The starting design is a 113-residue nanobody that has no confidently predicted way of sitting on its target, a PsbP C-terminal domain-containing protein from Cetobacterium. All structures here are predictions, and every verdict on binding is computed from them, not measured.

Target sequence: MKKIIYALFLIVSTYCFALREVDGVLYRQYVNSRFGFSLEYPAEILFMQPPPENNDGRKFLSDNEETSMLIYGTYTLLPINDEIDDSNLLKNVENNYYYTLYNDYGNANVTYKVLKESKGLYIVSGIINDKIFYKRVQLVANSEPYFMVFEIEYPIIDKDKYNKIVETIVKSIEI

Starting nanobody: QVQLQESGGGLVQPGGSLRLSCAASGTIDALRYAGWYRQAPGKERELVASIFSGGFTPYAESVEGRFTISRDNVKNTLYLQMNSLKPEDTAMYYCRDFPSESWGQGTQVTVSS

Computed backbone of the complex, before any changes:
């Protein structure tokens, strides 16, 4: 009886440390062991997919696979060619911002966009093909600099479900 | 404040060539990230060529191999060289500076036999 009670407490305590409740939604932390970034995701709504071989990030899907979330690190941002000066990392982010806006999302209804040039950070969000999208790219300027990319897309009909969830996920991102 | 002025449009026969120019004023760094758009009657404006840092210049599939975008950094001018023109290329052509989101007034290209 006492040993079973201790094991149950240990299991519950582990879940309490691994889970955080925000507005009735349970969040679990994902930590990328390659790059060191992390986020918290709604563990009963978005499900972690198998990791890639190079462990550069992680994909999450809803049960019906209509919502997809991706976070990863990379040393290179599109567009890439032999003439890009990759030693100018802030310019690489700026180049990727305009490429994202006018190539990847050129046909989208972009409702929010910001480029923080000196911080190597941009955010783009809006509506494309009946889905809401949000993309964030951030230069992580440490001893081995890299770019963190976060993306989420979900059906516009599910906007009320995801409003505060996406805000909570994004605020949880640590580099 | 960026101001853009297109020129070089006109009437040309199928298979012909035209070179469009877009001159920028207002800032010295305009047209570093830029594109050429076109709008045919009754259609939405579409991006046909763009230029990014490092010389990356993606094209719409309908013009790839026929159109070439380029920029003169000294003159602060964007170009669109249009070769092997087709009647389907008939449209008003606009340049756009991406950082300022400024548009030019447009220049008409008409391809007819």
């Amino acid at each position: 009886m006492k040993k079973i009670i201790y094991a149950l407490f240990l299991i519950v305590s582990t879940y309490c440390f691994a889970l955080r409740e925000v507005d009735g939604v349970l969040y679990r932390q994902y930590v990328n062991s390659r790059f060191g970034f992390s986020l918290e995701y709604p563990a009963e709504i978005l499900f972690m997919q198998p990791p890639p071989e190079n462990n550069d990030g992680r994909k999450f899907l809803s049960d019906n696979e209509e919502t997809s979330m991706l976070i990863y690190g990379t040393y290179t941002l599109l567009p890439i060619n032999d003439e890009i000066d990759d030693s100018n990392l802030l310019k690489n982010v700026e180049n990727n911002y305009y490429y994202t806006l006018y190539n990847d999302y050129g046909n989208a209804n972009v409702t929010y966009k910001v480029l923080k040039e000196s911080k190597g950070l941009y955010i783009v969000s809006g509506i494309i093909n009946d889905k809401i999208f949000y993309k964030r790219v951030q230069l992580v300027a440490n001893s081995e600099p890299y770019f963190m990319v976060f993306e989420i897309e979900y059906p516009i009909i599910d906007k009320d479900k995801y409003n505060k969830i996406v805000e909570t996920i994004v605020k949880s991102i640590e580099i | 404040q960026v101001q853009l002025q297109e020129s070089g449009g006109g009437l040309v026969q199928p298979g012909g060539s035209l070179r469009l120019s877009c001159a920028a004023s207002g800032t010295i760094d305009a047209l570093r990230y830029a594109g050429w758009y076109r709008q045919a009657p009754g259609k939405e404006r579409e991006l046909v060529a763009s230029i990014f840092s490092g010389g990356f210049t993606p094209y719409a599939e309908s013009v790839e191999g026929r159109f070439t975008i380029s920029r003169d950094n000294v003159k602060n001018t964007l170009y669109l060289q249009m070769n092997s023109l087709k009647p389907e290329d008939t449209a008003m052509y606009y340049c756009r500076d991406f950082p300022s989101e400024s548009w030019g007034q447009g220049t008409q290209v008409t391809v007819s036999s």

Numbering runs sequentially along each chain, without an antibody scheme. Each mutant is made from and compared with the baseline, meaning the best design so far.

The first mutant has tyrosine in place of Phe98, in the binder's CDR3, where no starting contacts can be assigned. With this mutation, the modelled complex seems more loosely bound. The added hydroxyl brings no reliable pose, so there are no contacts to explain the loss.

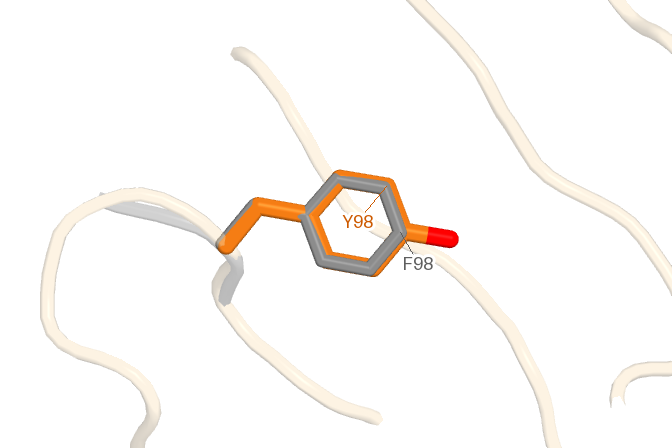
Tyrosine in place of binder Phe98, with the old binder laid onto the new pose and no target residue near enough to draw; close-ups show old side chains gray, new ones orange and target residues blue. Only one of the repeated predictions is pictured each time, with dashes for its possible hydrogen bonds; only those that persist from model to model count as bonds in the text.

Next come histidine in place of Phe56 in CDR2 and leucine in place of Phe98, neither with known partners. The predicted call is that the pair does essentially nothing to binding. Placement remains uncertain, and the starting design stays the baseline.

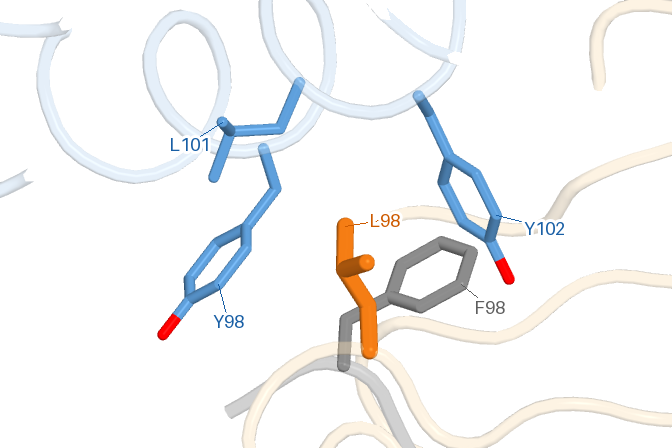
Leucine in place of binder Phe98, with target Tyr98, Leu101 and Tyr102.

Another pair puts glutamine in place of Phe52 in CDR2 and phenylalanine in place of Pro99 in CDR3, again without starting contacts to go on. Bottom line: poorer predicted binding. The binder still doesn't settle, and neither mutation can be singled out.

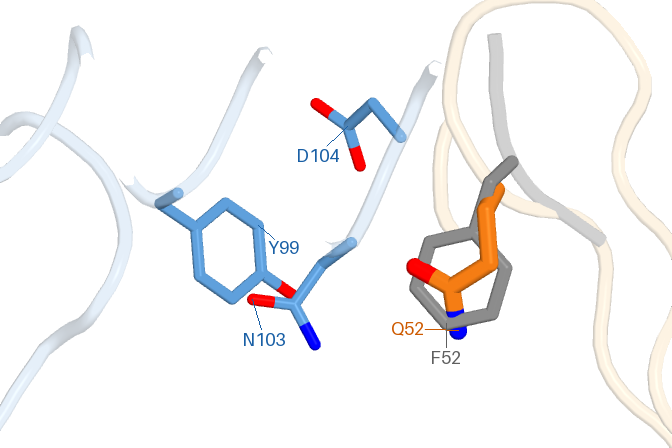
Glutamine in place of binder Phe52, old binder laid onto the new pose, with target Tyr99, Asn103 and Asp104.

Now take glycine in place of Ser53 in CDR2 together with tyrosine in place of Phe98, on the same unplaced starting design. This binder is predicted to outperform the baseline by a wide margin, and both mutations carry forward.

A confident pose appears, largely on the target's helical stretch from Lys91 to Asn103. Binder Tyr98 rests against target Tyr102 and makes a backbone hydrogen bond to it, while Gly53 only grazes target Pro79, Ile84 and Asn95. Since the tyrosine alone is unfavorable, the glycine matters, though it may need the tyrosine alongside it. It perhaps gives CDR2 the room or backbone freedom to fit.

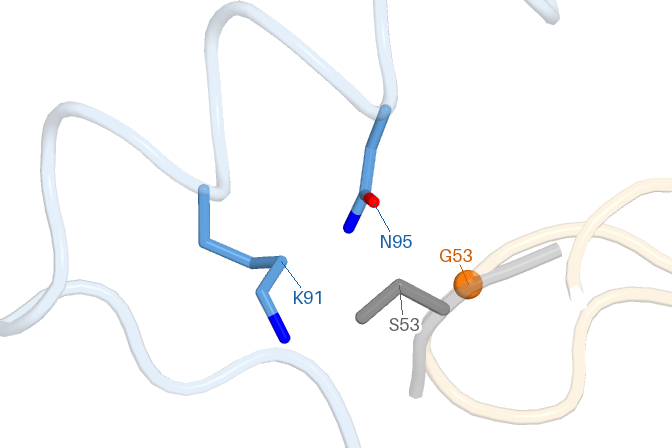
Glycine in place of binder Ser53, with target Lys91 and Asn95.

The next mutant has isoleucine in place of Tyr33 in CDR1 and arginine in place of Gly54 in CDR2. Tyr33 lies against target Glu94, Asn95 and Tyr98, hydrogen bonding to the first two, and Gly54 has a backbone hydrogen bond to target Asn81. So here's the deal: it is predicted to bind far worse, and the pose becomes unreliable. Losing the phenol or crowding the loop with arginine could each be responsible.

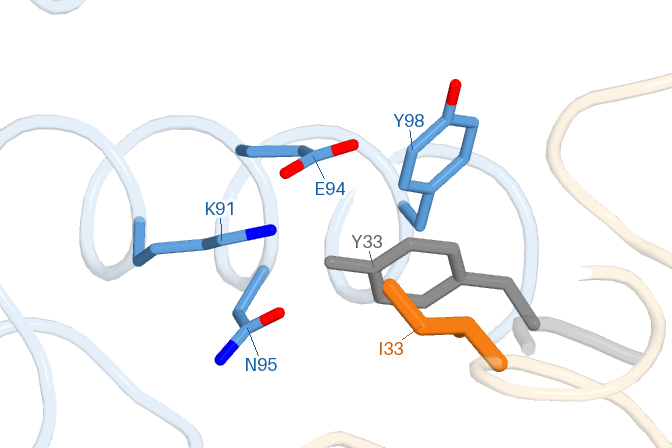
Isoleucine in place of binder Tyr33, with target Lys91, Glu94, Asn95 and Tyr98.

Arginine in place of binder Phe56 comes paired with glycine in place of Glu101 in CDR3. The phenylalanine sits against target Pro79 and Tyr99, and the glutamate forms a salt bridge with target Lys113. Per the prediction, the pair appears to compromise binding severely. No dependable pose remains, plausibly because a nonpolar contact and a charge pair are disturbed at once.

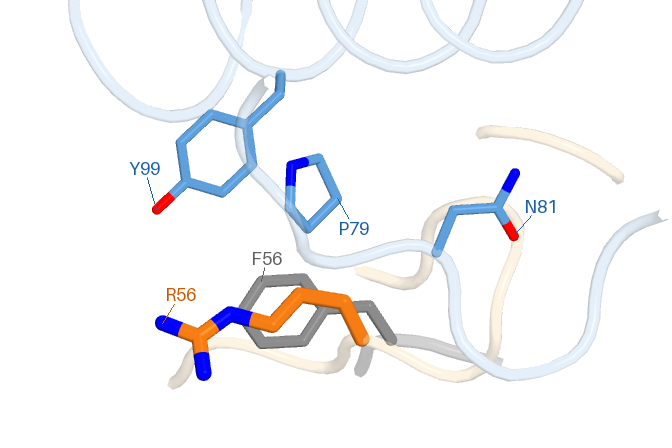
Arginine in place of binder Phe56, with target Pro79, Asn81 and Tyr99.

Glycine in place of binder Tyr98 changes the residue that lies on target Tyr102. With this mutation, the modelled complex seems much more loosely bound and has no clear arrangement. Glycine can still make backbone hydrogen bonds, so the likely costs are the missing ring and a floppier CDR3.

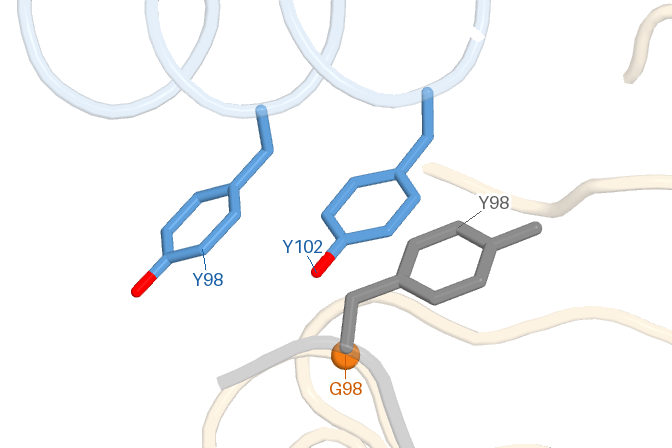
Glycine in place of binder Tyr98, laid onto the baseline pose, with target Tyr98 and Tyr102.

Then there is tyrosine in place of binder Phe52, whose ring nestles among target Tyr98, Tyr99, Tyr102 and Asn103. The predicted call is sharply reduced binding, with no trustworthy pose. The difference is just a hydroxyl, which suggests a snug site where an extra polar group finds no room or no partner.

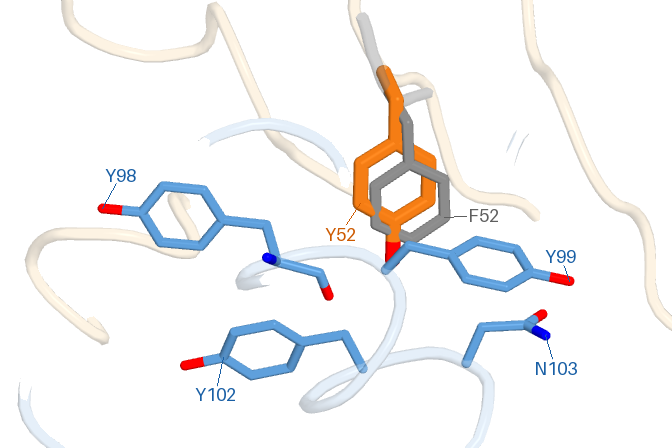
Tyrosine in place of binder Phe52, laid onto the baseline pose, with target Tyr98, Tyr99, Tyr102 and Asn103.

Aspartate in place of Gly55 alters a CDR2 residue that has a backbone hydrogen bond to target Glu83. Bottom line: improved predicted binding, and Asp55 joins the baseline.

The aspartate only brushes target Asn81 and Asp82, and binder Gly54 loses its bond to Asn81. Over in CDR3, however, Arg96 now leans on target Tyr102 and Glu101 hydrogen bonds to it. The gain may therefore come from a small shift in how the whole binder sits.

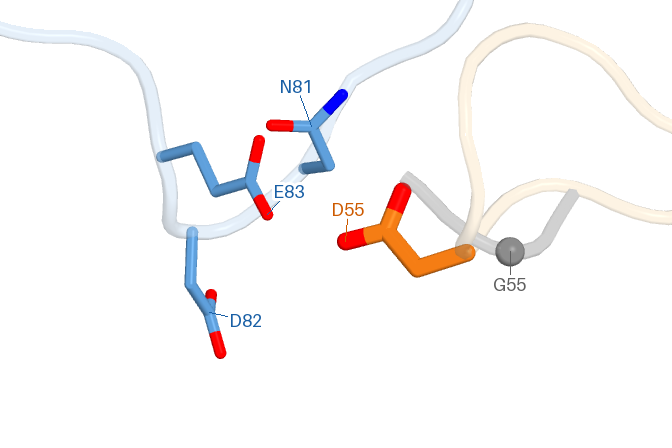
Aspartate in place of binder Gly55, with target Asn81, Asp82 and Glu83.

Next is glutamate in place of binder Tyr33, the partner of target Glu94, Asn95 and Tyr98. This binder is predicted to underperform the baseline badly, and it can't be placed with confidence. The ring's packing is presumably missed, and a carboxylate beside target Glu94 would add repulsion.

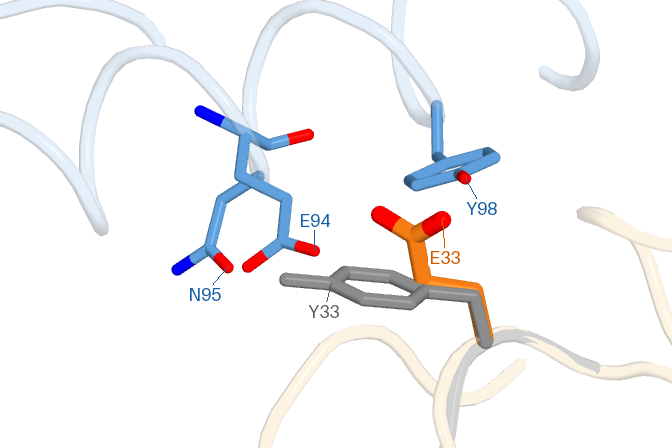
Glutamate in place of binder Tyr33, laid onto the baseline pose, with target Glu94, Asn95 and Tyr98.

Lysine in place of Pro58 changes a CDR2 residue that hardly reaches target Asn103. Here's the deal with this mutant: it is predicted to bind better, so Lys58 is kept. The lysine packs against Asn103, although binder Phe52 gives up its contact with target Tyr102. No salt bridge appears, so the fit of a long, flexible side chain seems a likelier reason than charge pairing.

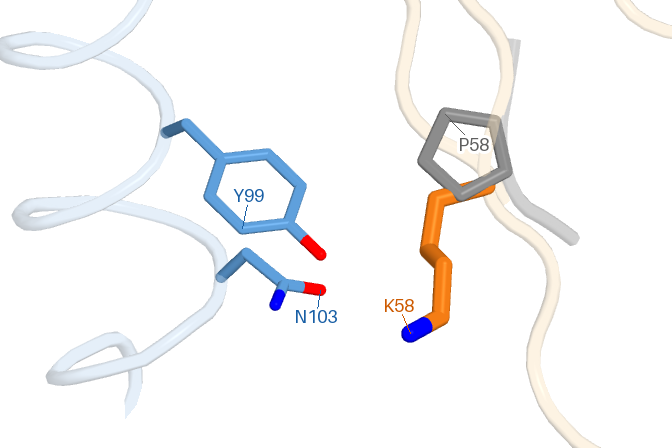
Lysine in place of binder Pro58, with target Tyr99 and Asn103.

Serine in place of binder Gly53 restores the starting residue at a spot that now just skims target Asn95. Per the model, this appears to compromise binding. Ser53 gains a backbone hydrogen bond to target Asn81, but binder Arg96 comes off target Tyr102. That fits the idea that glycine helps the binder seat itself, and that a new hydrogen bond needn't pay for disruption elsewhere.

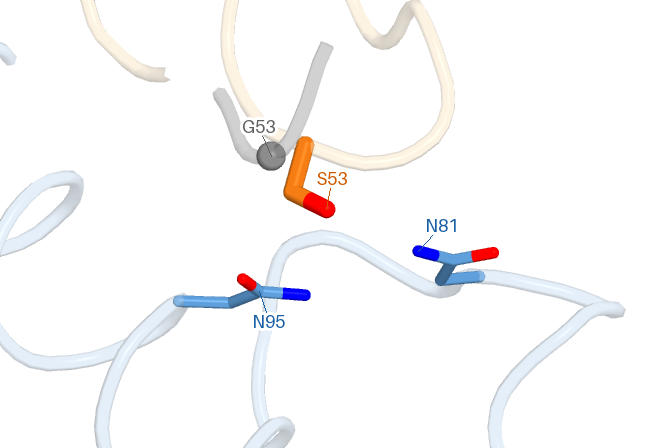
Serine in place of binder Gly53, with target Asn81 and Asn95.

Asparagine in place of binder Phe52 changes the ring that now rests on target Tyr98 and Tyr99. With this mutation, the modelled complex seems far more loosely bound, and its geometry becomes uncertain. A small polar amide is probably a poor stand-in for a nonpolar ring against two tyrosines.

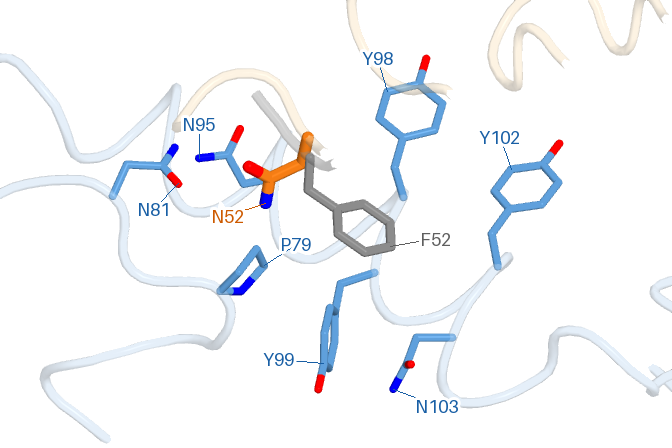
Asparagine in place of binder Phe52, laid onto the baseline pose, with target Pro79, Asn81, Asn95, Tyr98, Tyr99, Tyr102 and Asn103.

In CDR1, lysine in place of Arg32 swaps a side chain whose positive charge lies near that of target Lys91. The predicted call is little change in binding, and the baseline keeps Arg32. The lysine makes no consistent target contact, so the like-charge pairing probably costs little.

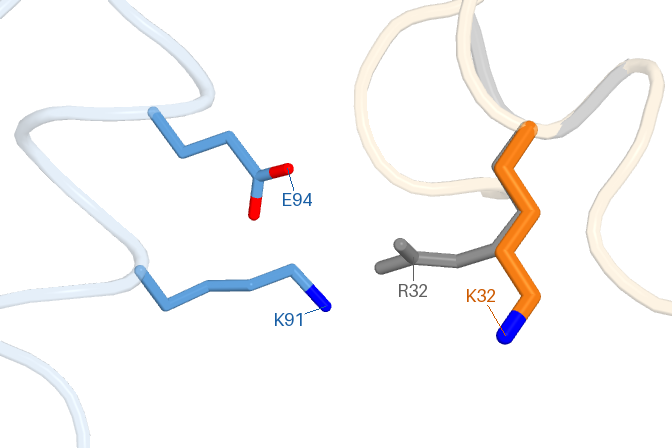
Lysine in place of binder Arg32, with target Lys91 and Glu94.

Arginine in place of binder Phe56 now comes on its own, at the position that lies against target Pro79 and Tyr99. Bottom line: poorer predicted binding.

The arginine keeps the Pro79 contact, hydrogen bonds to the backbone of target Ile80 and forms a salt bridge with target Asp82, but it doesn't pack against Tyr99. Meanwhile, target Tyr102 regains binder Phe52 and loses binder Arg96. The new polar contacts, which must compete with water, apparently don't make up for the lost packing.

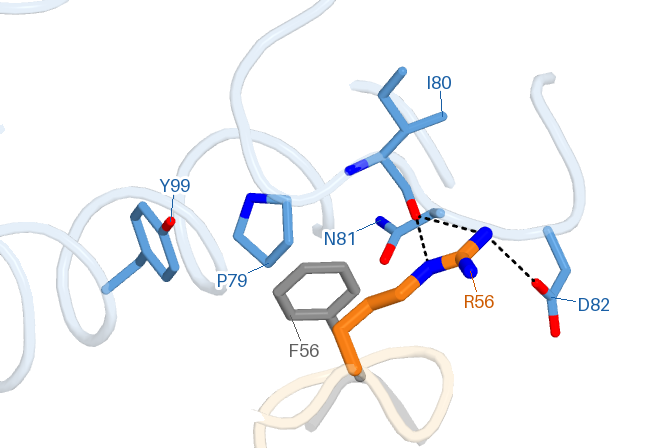
Arginine in place of binder Phe56, with target Pro79, Ile80, Asn81, Asp82 and Tyr99.

Leucine in place of binder Tyr33 revisits the residue that hydrogen bonds to target Glu94 and Asn95 and touches target Tyr98. This binder is predicted to underperform the baseline.

Of those contacts, leucine keeps only the one with Tyr98. Binder Arg32 picks up a hydrogen bond to target Asn95, and binder Phe52 gains a backbone bond to target Asn81 and packing against target Tyr102, while binder Tyr98 loses its backbone bond to Tyr102. Nonpolar bulk seems to do only part of the job here, since tyrosine supplies both a flat surface and a hydroxyl.

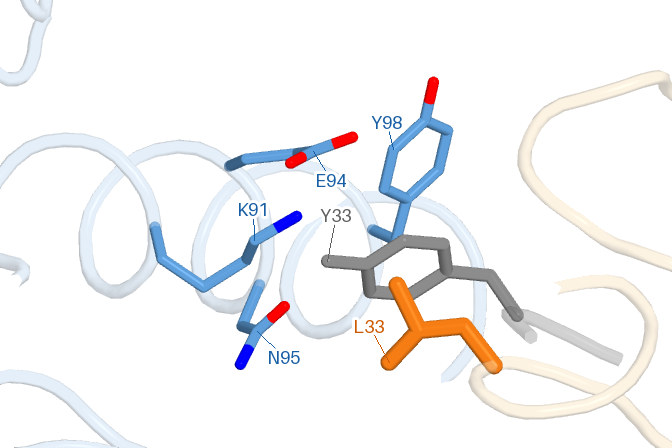
Leucine in place of binder Tyr33, with target Lys91, Glu94, Asn95 and Tyr98.

Another mutant combines serine in place of binder Gly53 with serine in place of Glu101. The glycine lightly touches target Asn95, and the glutamate hydrogen bonds to target Tyr102 and pairs with target Lys113. So here's the deal: it is predicted to bind far worse.

Ser53 hydrogen bonds to Asn95, while Ser101 scarcely reaches Tyr102 and the salt bridge is gone. The drop is larger than with Ser53 alone, which suggests that the glutamate's length and charge matter.

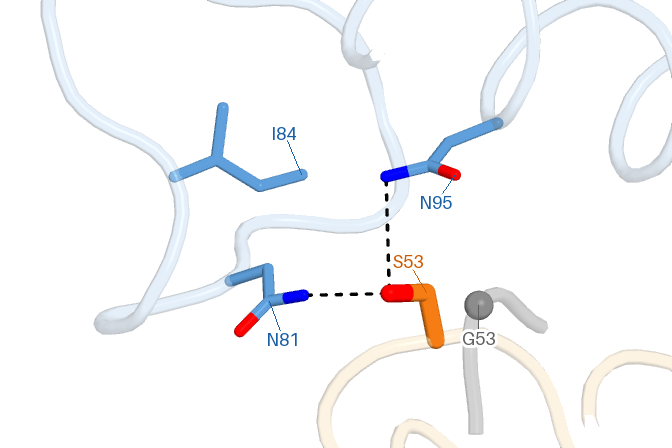
Serine in place of binder Gly53, with target Asn81, Ile84 and Asn95.

Tyrosine in place of binder Lys58 changes the side chain lying against target Asn103. Per the prediction, this appears to compromise binding. The tyrosine touches Asn103 too, so the contacts don't explain the difference.

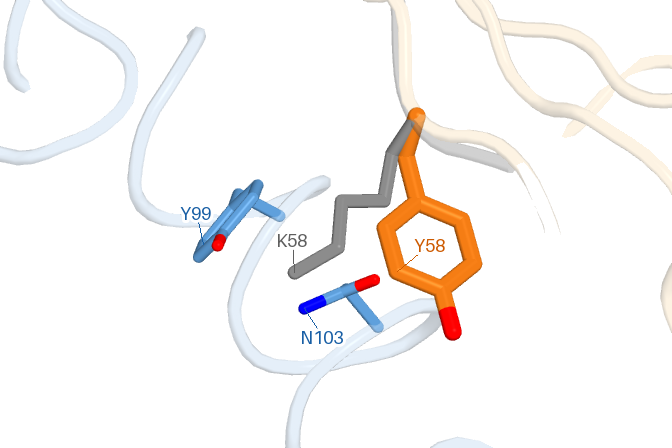
Tyrosine in place of binder Lys58, with target Tyr99 and Asn103.

The best design overall has glycine in place of Ser53, aspartate in place of Gly55, lysine in place of Pro58 and tyrosine in place of Phe98. It has a confidently modelled interface and is predicted to bind far better than the start.

Final nanobody: QVQLQESGGGLVQPGGSLRLSCAASGTIDALRYAGWYRQAPGKERELVASIFGGDFTKYAESVEGRFTISRDNVKNTLYLQMNSLKPEDTAMYYCRDYPSESWGQGTQVTVSS

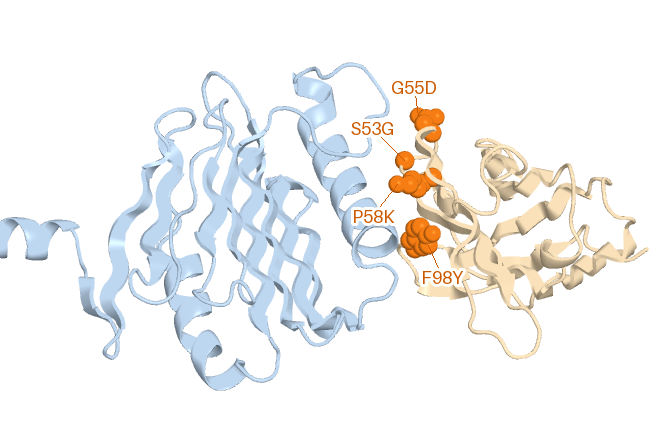
The whole final complex, with the target pale blue, the binder pale orange and the side chains that differ from the start as orange spheres.

What the predictions favor is a binder that covers the target's helical tyrosines, Tyr98, Tyr99 and Tyr102, with well-matched rings. On the binder, that means tyrosine at 33 for both packing and hydrogen bonds, phenylalanine at 52 and 56, and tyrosine at 98 in the company of glycine at 53. Binder Arg96 and Pro99 add packing, and Glu101 supplies a long acidic side chain that reaches target Tyr102 and Lys113. Aspartate at binder position 55 and lysine at 58 are also favored, for less clear reasons, while 32 accepts either arginine or lysine.

The models argue against polar groups at binder position 52, even one hydroxyl, and against aliphatic or acidic residues at 33, serine at 53, tyrosine at 58 and glycine at 98. Shortening Glu101 also looks costly, though that evidence comes only from paired mutations. They also disfavor trading aromatic packing for extra polar contacts, as arginine at 56 does.